Biochemist: The target is a dirigent protein from rice (Oryza), possibly just one domain of it. What does the site look like?

Structural biologist: It is a surface of strands and loops, mixing aromatic, polar and charged side chains. Every structure and change in binding we discuss is computed, not measured.

Biochemist: The target sequence is: MASYYEITSRGALIKGREFNFSNLYLYHIYNSSEPNQQQIIDNVSSTAMGGLTVNNWTVYDGVASDATLVARGQGLHTYAGNWHCSFTLVFEDERFNGSTLEVKGIFEETHDWAIVGGTGEFAMASGVIKKTVYERTPEGTIIELTIRGFCPDF

Our starting minibinder, 66 residues long, is: SVVIKLADLPLPTDDFSMDMELGRVASKMRRANGGKGPTPEQQQQVAQLQKEMEQAIKDAKAAAAQ

Modelled complex:
């Protein structure tokens, strides 16, 4: 038994709004003359640390040619043994336009992304984003997102 | 022109880290081209590296399972 932690479950009642998104498709495009992700600082070769990648991903409500742009994922990735993500989901759809979710996590299959805040309709948001590869394309990858979050009343 | 081989790259552990490494390669090609590209030939080179990475990951997982 490890001696450095203890986990205790406690009940609490917090009023607010639960929000859920499904069937969202994030386009990760790097192998193109018009990429939406680009590394701007190389890793330090002796440690493979550092490296800075800028992303301006697009997120659609489907994969068909008539799918609607819902949001953009805008931010940074840094390498410190894995790719650490820090970006803002900026909503551009008719319903949530201008509201944001603030996202952090590790860019790996076995790790979810955390919602660590938000603005507008998502003020004080918390939650989780699950991601899976939907399809690998010649230009990159389409990643399916499922978002479950919560905004407390204030 | 930039020539990048699988042996010169860290082996990614999954599809997401592979995307980041392939993106790094494409970014290096773009810098070498003065901010343009990757060219169609370079895009084929990136696609070939992706296939090689997928096979290397598969082989590594098979070896670990034995």
């Amino acid at each position: 038994m490890a001696s450095y932690y203890e986990i205790t479950s406690r009940g609490a009642l917090i009023k607010g709004r639960e929000f859920n998104f499904s069937n969202l498709y994030l386009y990760h495009i790097y192998n193109s003359s018009e990429p939406n992700q680009q590394q701007i600082i190389d890793n330090v070769s002796s440690t493979a640390m550092g490296g800075l990648t800028v992303n301006n991903w697009t997120v659609y409500d489907g994969v068909a040619s008539d799918a609607t742009l819902v949001a953009r994922g805008q931010g940074l990735h840094t390498y410190a043994g894995n790719w650490h993500c820090s970006f803002t989901l900026v909503f551009e759809d008719e319903r949530f336009n201008g509201s944001t979710l603030e996202v952090k996590g590790i860019f790996e299959e076995t790790h979810d992304w955390a919602i660590v805040g938000g603005t507008g309709e998502f003020a004080m948001a918390s939650g989780v984003i699950k991601k899976t590869v939907y399809e690998r394309t010649p230009e990159g990858t389409i990643i399916e997102l499922t978002i479950r979050g919560f905004c407390p009343d204030f | 022109s930039v020539v990048i081989k699988l042996a010169d790259l860290p082996l990614p552990t999954d599809d997401f880290s592979m995307d980041m490494e392939l993106g790094r390669v494409a970014s290096k090609m773009r810098r070498a081209n003065g901010g343009k590209g990757p060219t169609p030939e370079q895009q084929q080179q990136v696609a070939q590296l992706q296939k090689e990475m997928e096979q290397a990951i598969k082989d590594a997982k098979a070896a670990a399972a034995q």

Each variant is compared with the best design so far, the incumbent. Is the F16I, L22D, P38G variant predicted to bind more strongly?

Structural biologist: No, it is predicted to bind far more weakly, with no reliable pose. The binder's Phe16 normally lies against the target's Phe107, Val133 and Ile143, its Leu22 against Tyr30, and its Pro38 against Ser32. Shrinking the ring or charging the leucine's position could spoil that packing, but the effects can't be separated.

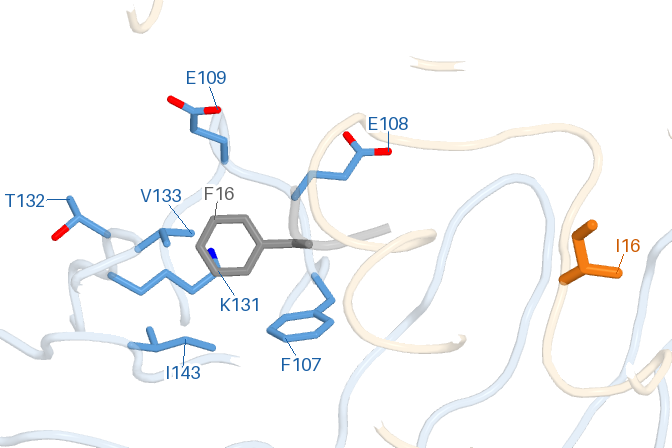
F16I laid onto the starting pose near the target's Phe107, Val133 and Ile143, with the old side chain gray, the new one orange and target residues blue. Only one of the repeated predictions is pictured each time, with dashes for its possible hydrogen bonds; only those that persist from model to model count as bonds in the text.

Biochemist: Would you expect D15M, G23N and K28Y to loosen the binder's hold?

Structural biologist: No, the prediction is a tighter hold, and this becomes the incumbent. In the binder's first helix, Met15 trades aspartate's salt bridge with the target's Arg136 for packing against Arg136 and Glu109. Where glycine only grazed the target's Tyr30, Asn23 packs against Tyr30 and Gln37 and hydrogen-bonds to Thr53, plausibly filling unused space. The binder's position 28 stays peripheral.

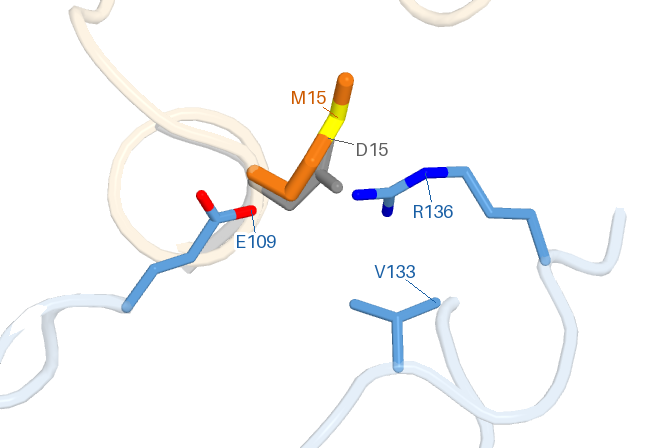
D15M with the target's Glu109, Val133 and Arg136.

Biochemist: What's the likely effect of R30H, R31K and P38Q?

Structural biologist: A predicted loss in binding. The binder's His30 reaches the target's Ser32 backbone but drops arginine's hydrogen bonds to Ser33 and Gln38. Its Lys31 loses the bond to the target's Gln39 backbone and the salt bridge with Asp42. New bonds from the binder's Gln38 to the target's Asn31 and Ser32 apparently don't compensate.

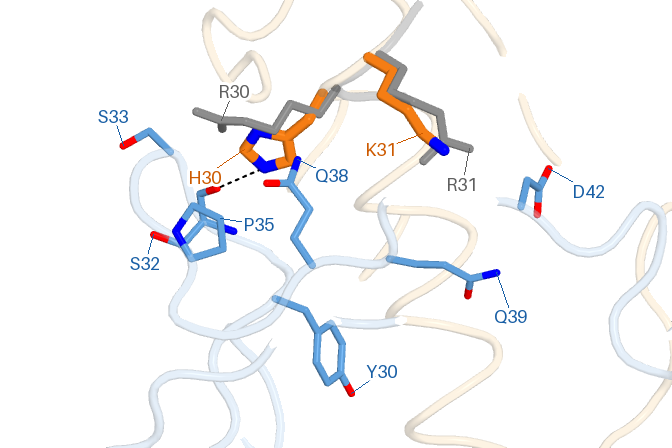
R30H and R31K with the target's Ser33, Gln38, Gln39 and Asp42.

Biochemist: Is the F16D, E21M, S27M variant predicted to bind more strongly?

Structural biologist: No, it is expected to bind much more weakly, and its placement is uncertain. The binder's Glu21 hardly contributed contacts, but Ser27 hydrogen-bonded to the target's Gln39 backbone, which methionine's side chain cannot do. Aspartate replacing the binder's Phe16 would also put negative charge beside the target's Glu108 and Glu109.

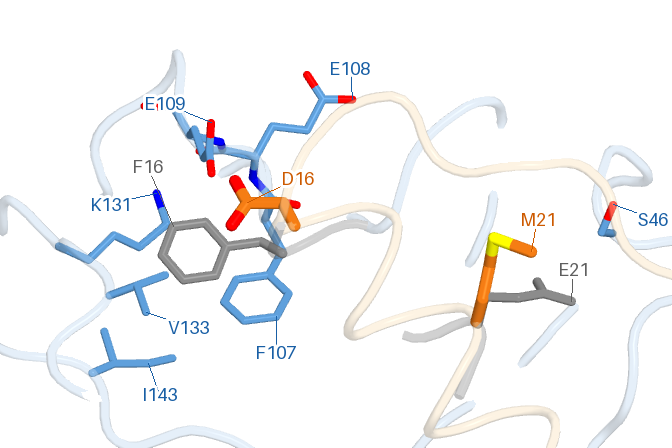
F16D and E21M laid onto the incumbent's pose near the target's Ser46, Phe107, Glu108 and Glu109.

Biochemist: Would you expect R24Q with R31I to loosen the hold?

Structural biologist: Yes, it is predicted to loosen greatly. Both binder arginines formed salt bridges with the target's Asp42. Gln24 keeps only its packing against the target's Gln39, and Ile31 loses the bond to that residue's backbone. Removing both charges may leave the aspartate without a partner.

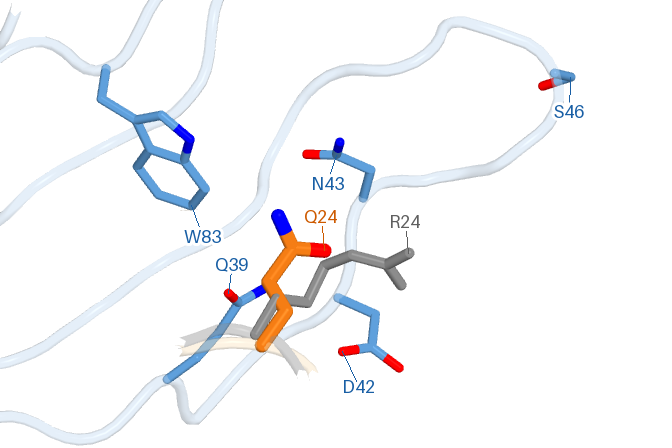
R24Q with the target's Gln39, Asp42 and Ser46.

Biochemist: What's the likely effect of E21I and Q50R?

Structural biologist: Binding is predicted to weaken. The binder's Ile21 loses a glancing contact with the target's Ser46. In the second helix, Arg50 keeps glutamine's bond to the target's Thr137 backbone and adds one to Gly140. Elsewhere the binder's Met15 leaves the target's Glu109, and Met18 leaves Arg136, perhaps outweighing that gain.

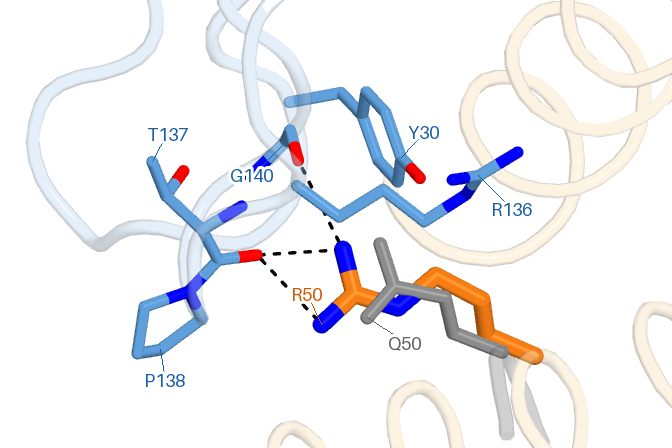
Q50R with the target's Arg136, Thr137 and Gly140.

Biochemist: Is the I4L, M18R, R24K variant predicted to bind more strongly?

Structural biologist: No, its predicted binding is comparable, so the incumbent stays. The binder's position 4 has no lasting contact either way. Its Arg18 replaces packing against the target's Arg136 with a nearby like charge, and Lys24 keeps Gln39 but loses the Asp42 salt bridge. That bridge may be dispensable while the binder's Arg31 remains.

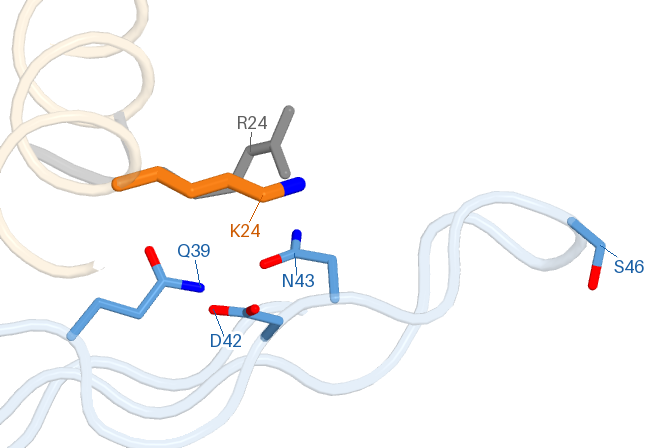
R24K with the target's Gln39, Asp42 and Ser46.

Biochemist: Would you expect F16Y, R30T and R31K to loosen the hold?

Structural biologist: No, the modelled hold is about the same, and none is kept. The binder's Tyr16 preserves most of phenylalanine's packing and adds a hydrogen bond to the target's Lys131 backbone, suggesting that an aromatic ring suits this spot. Its Thr30 merely packs against the target's Gln38, and Lys31 loses arginine's bonds. Gains and losses may cancel.

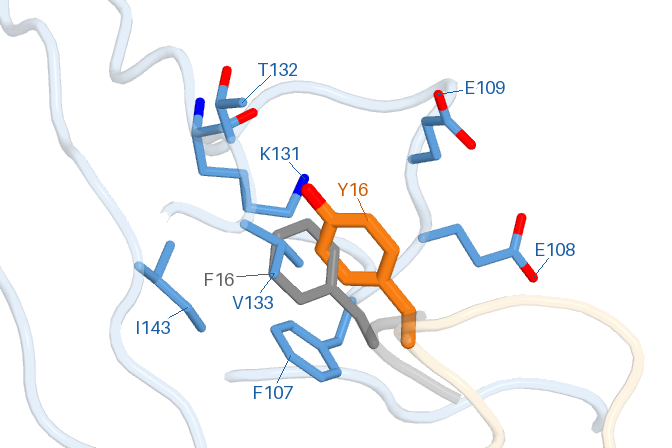
F16Y with the target's Phe107, Lys131 and Val133.

Biochemist: What's the likely effect of D19M and A26R?

Structural biologist: A large computed loss, without a dependable pose. The binder's Asp19 hydrogen-bonded to the target's His28, Tyr30 and Thr141 and paired with Arg136, a network methionine cannot reproduce. Arginine may also be too large where the binder's Ala26 rested against the target's Tyr30.

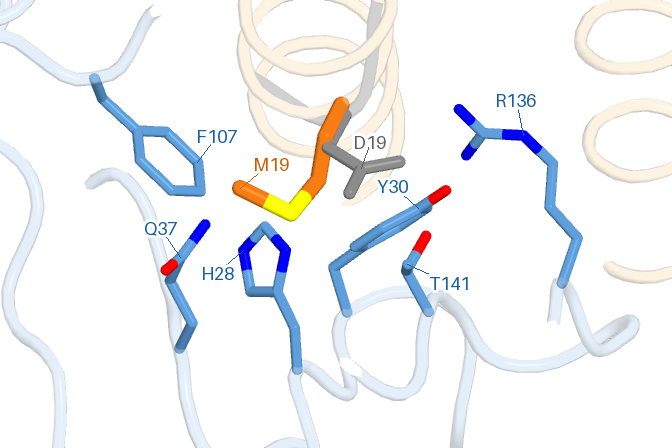
D19M laid onto the incumbent's pose near the target's His28, Tyr30, Arg136 and Thr141.

Biochemist: Is the M20Y, A26L, R30Y variant predicted to bind more strongly?

Structural biologist: No, its modelled binding is far weaker, with no convincing pose. The binder's flexible Met20 fitted among the target's Thr53, His77, Trp83 and Phe107, where a rigid ring might not. Leucine could crowd the target's Tyr30, and replacing the binder's Arg30 puts its bonds to Ser33 and Gln38 at risk.

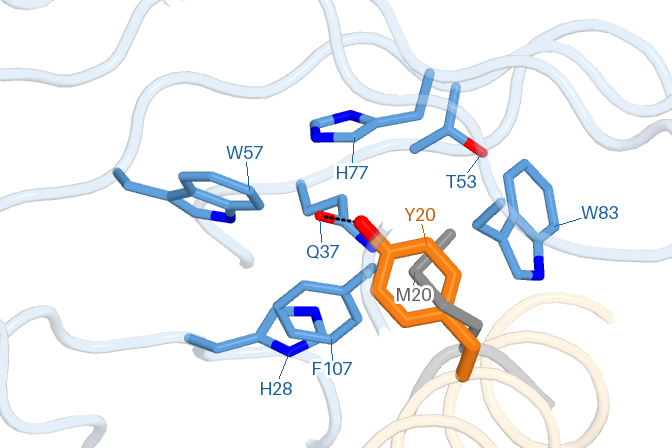
M20Y with the target's Thr53, His77, Trp83 and Phe107.

Biochemist: Would you expect P10A, A26D and R30A to loosen the hold?

Structural biologist: Yes, sharply in the prediction, which finds no settled pose. The binder's loop residue Pro10 touched the target's Ser46, and alanine cannot make Arg30's side-chain bonds. Aspartate at the binder's position 26 would press a charge against the target's Tyr30. Arginine, leucine and aspartate in place of Ala26 each accompany a lost pose, though never as the only substitution.

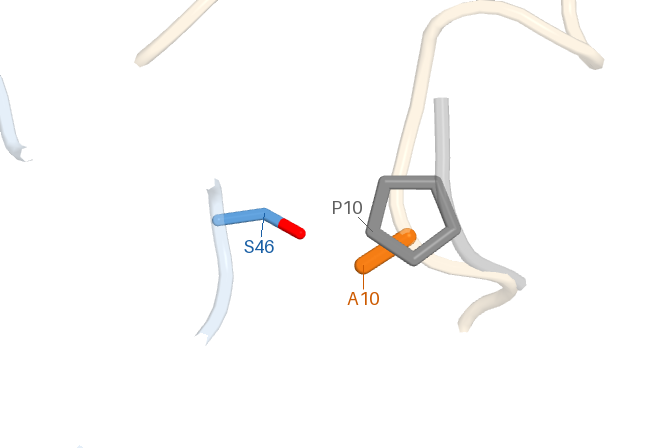
P10A laid onto the incumbent's pose beside the target's Ser46.

Biochemist: What's the likely effect of D14N, S27G and E54M?

Structural biologist: A steep drop in predicted binding. The binder's Asn14 removes a like charge near the target's Glu108 and Glu109 and bonds to Glu108, but loses the Glu109 backbone bond. Its Gly27 gives up the target's Gln39 and may destabilize the helix, while Met54 reduces a salt bridge with Arg136 to simple packing.

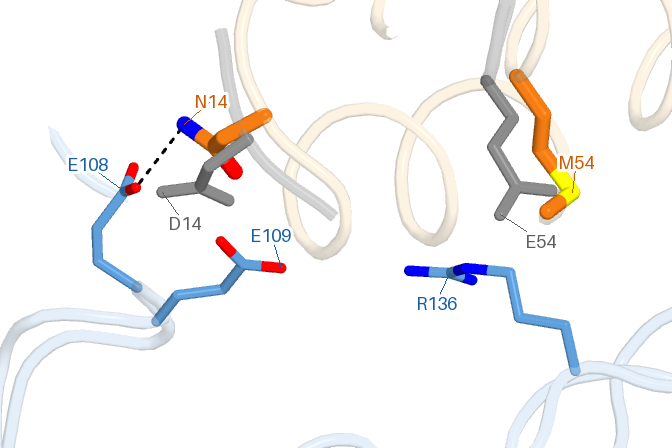
D14N and E54M with the target's Glu108, Glu109 and Arg136.

Biochemist: Is the N23P, R30F variant predicted to bind more strongly?

Structural biologist: No, it appears much weaker in the prediction. The binder's Pro23 still touches the target's Tyr30 but loses Gln37 and Thr53, and proline tends to distort a helix. Its Phe30 exchanges arginine's hydrogen bonds for packing against the target's Asn31.

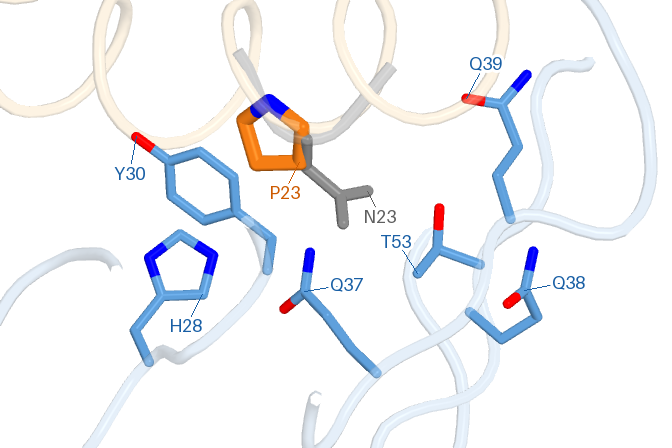
N23P with the target's Tyr30, Gln37 and Thr53.

Biochemist: Would you expect R31Q with V46A to loosen the hold?

Structural biologist: Yes, it is expected to loosen. The binder's Gln31 keeps the bond to the target's Gln39 backbone but cannot form the Asp42 salt bridge. In the second helix, Ala46 no longer reaches the target's Asn31 as valine did. Either loss could matter.

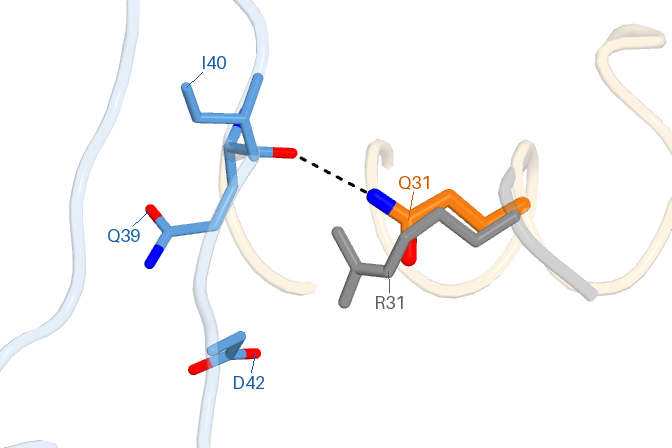
R31Q with the target's Gln39, Ile40 and Asp42.

Biochemist: What's the likely effect of D14H, M18E and S27I?

Structural biologist: A major loss is predicted, with no trustworthy pose. Charge alone doesn't explain it, since the binder sheds an acid near the target's Glu109 and gains one near Arg136. Disturbing the binder's Asp14 bond to Glu109, its Met18 packing on Arg136 or its Ser27 bond to Gln39 may cost more.

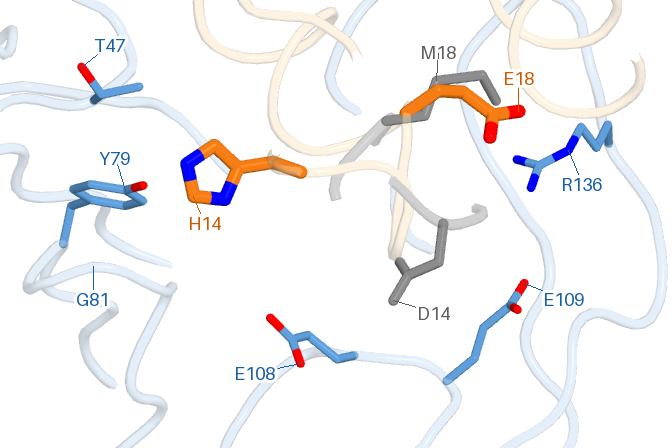
D14H and M18E laid onto the incumbent's pose near the target's Glu108, Glu109 and Arg136.

Biochemist: Is the P10H, V46Y variant predicted to bind more strongly?

Structural biologist: Yes, it is predicted to bind more strongly and becomes the incumbent. Where proline touched only the target's Ser46, the binder's His10 also packs against Asn43 and Ser45 and hydrogen-bonds to their backbones. Its Tyr46 retains valine's contact with the target's Asn31. The polar ring seems well matched to exposed loop backbone, though neither substitution is seen alone.

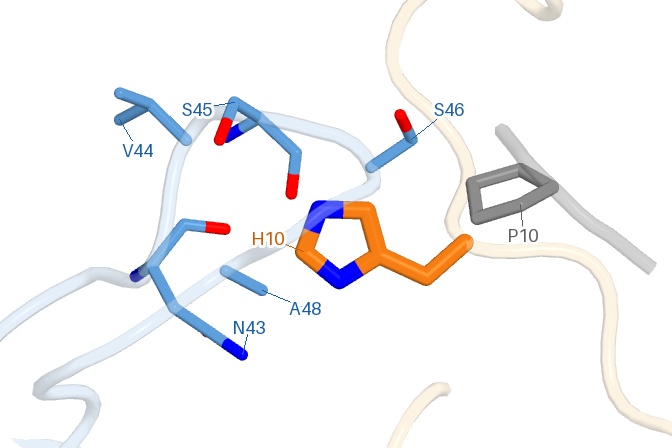
P10H with the target's Asn43, Ser45 and Ser46.

Biochemist: Would you expect N23M and G37T to loosen the hold?

Structural biologist: Yes, the prediction is a looser hold. The binder's Met23 packs against the target's Tyr30, Gln37, Gln39 and Thr53 but forfeits asparagine's hydrogen bonds to Gln37 and Thr53. Filling this polar spot may not be enough. The binder's Thr37 only brushes the target's Ser33, though losing glycine could strain its loop.

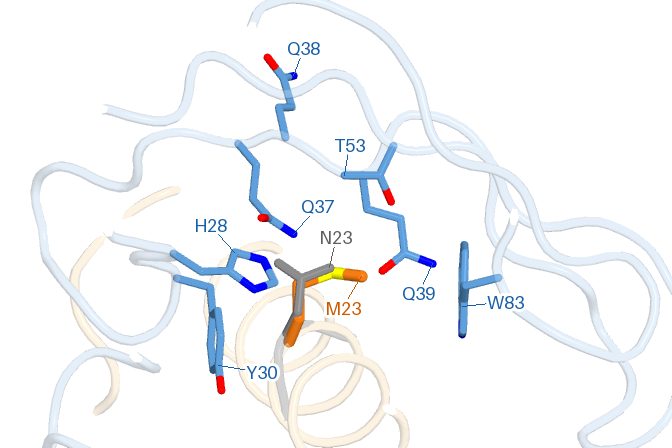
N23M with the target's Tyr30, Gln37, Gln39 and Thr53.

Biochemist: What's the likely effect of M15K and M18R?

Structural biologist: A loss in computed binding. The binder's Lys15 still packs against the target's Val133 and gains backbone bonds to Glu109 and Arg136. However, Arg18 brings a like charge near the target's Arg136, which loses its salt bridge with the binder's Asp19. An earlier variant tolerated M18R, so the combined positive charge may be the problem.

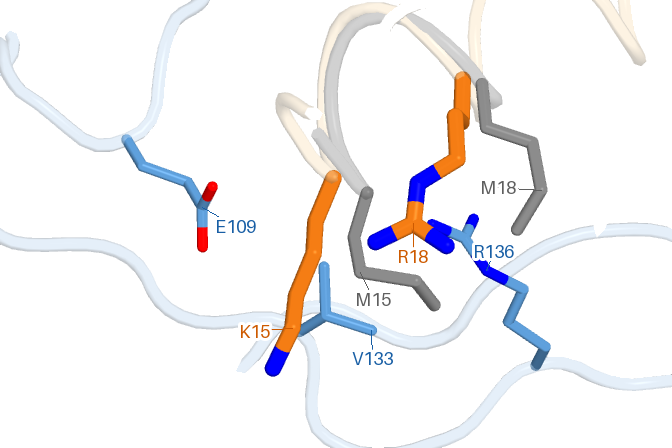
M15K and M18R with the target's Glu109, Val133 and Arg136.

Biochemist: Which design comes out best overall?

Structural biologist: The one carrying D15M, G23N, K28Y, P10H and V46Y. It is predicted to bind far better than the start, with a confidently modelled interface. Its sequence is: SVVIKLADLHLPTDMFSMDMELNRVASYMRRANGGKGPTPEQQQQYAQLQKEMEQAIKDAKAAAAQ

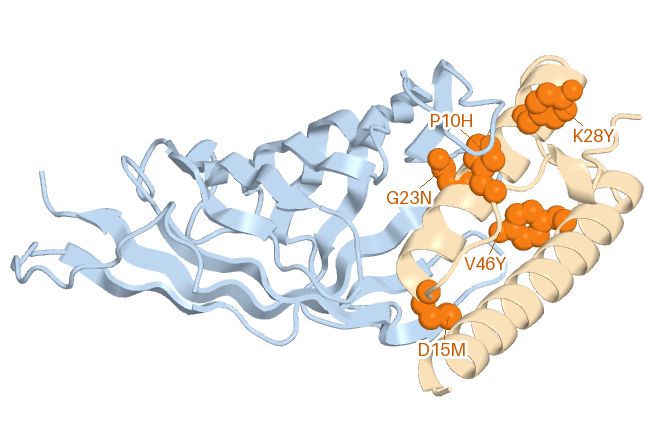
The final complex, with the target pale blue, the binder pale orange and side chains that differ from the start as orange spheres.

Biochemist: What does this target want from a binder?

Structural biologist: The predictions favor an interface carried by the binder's first helix. They point to an aromatic ring at 16 against the target's Phe107 and Val133, aspartate at 19 for His28, Tyr30, Thr141 and Arg136, and flexible methionine at 20 beside Trp83. Further along, they favor asparagine at 23 for the target's Gln37 and Thr53, a small alanine at 26 against Tyr30, serine at 27 for Gln39, and arginines at 24 and 31 near Asp42. Methionine at 15, histidine at 10 and tyrosine at 46 complete the binder's preferred contacts.

They disfavor bulk or charge at the binder's position 26, proline or glycine within that helix, losing both positive charges near the target's Asp42, and crowding its Arg136 with more. Because these substitutions came in groups, each single-position preference remains an inference.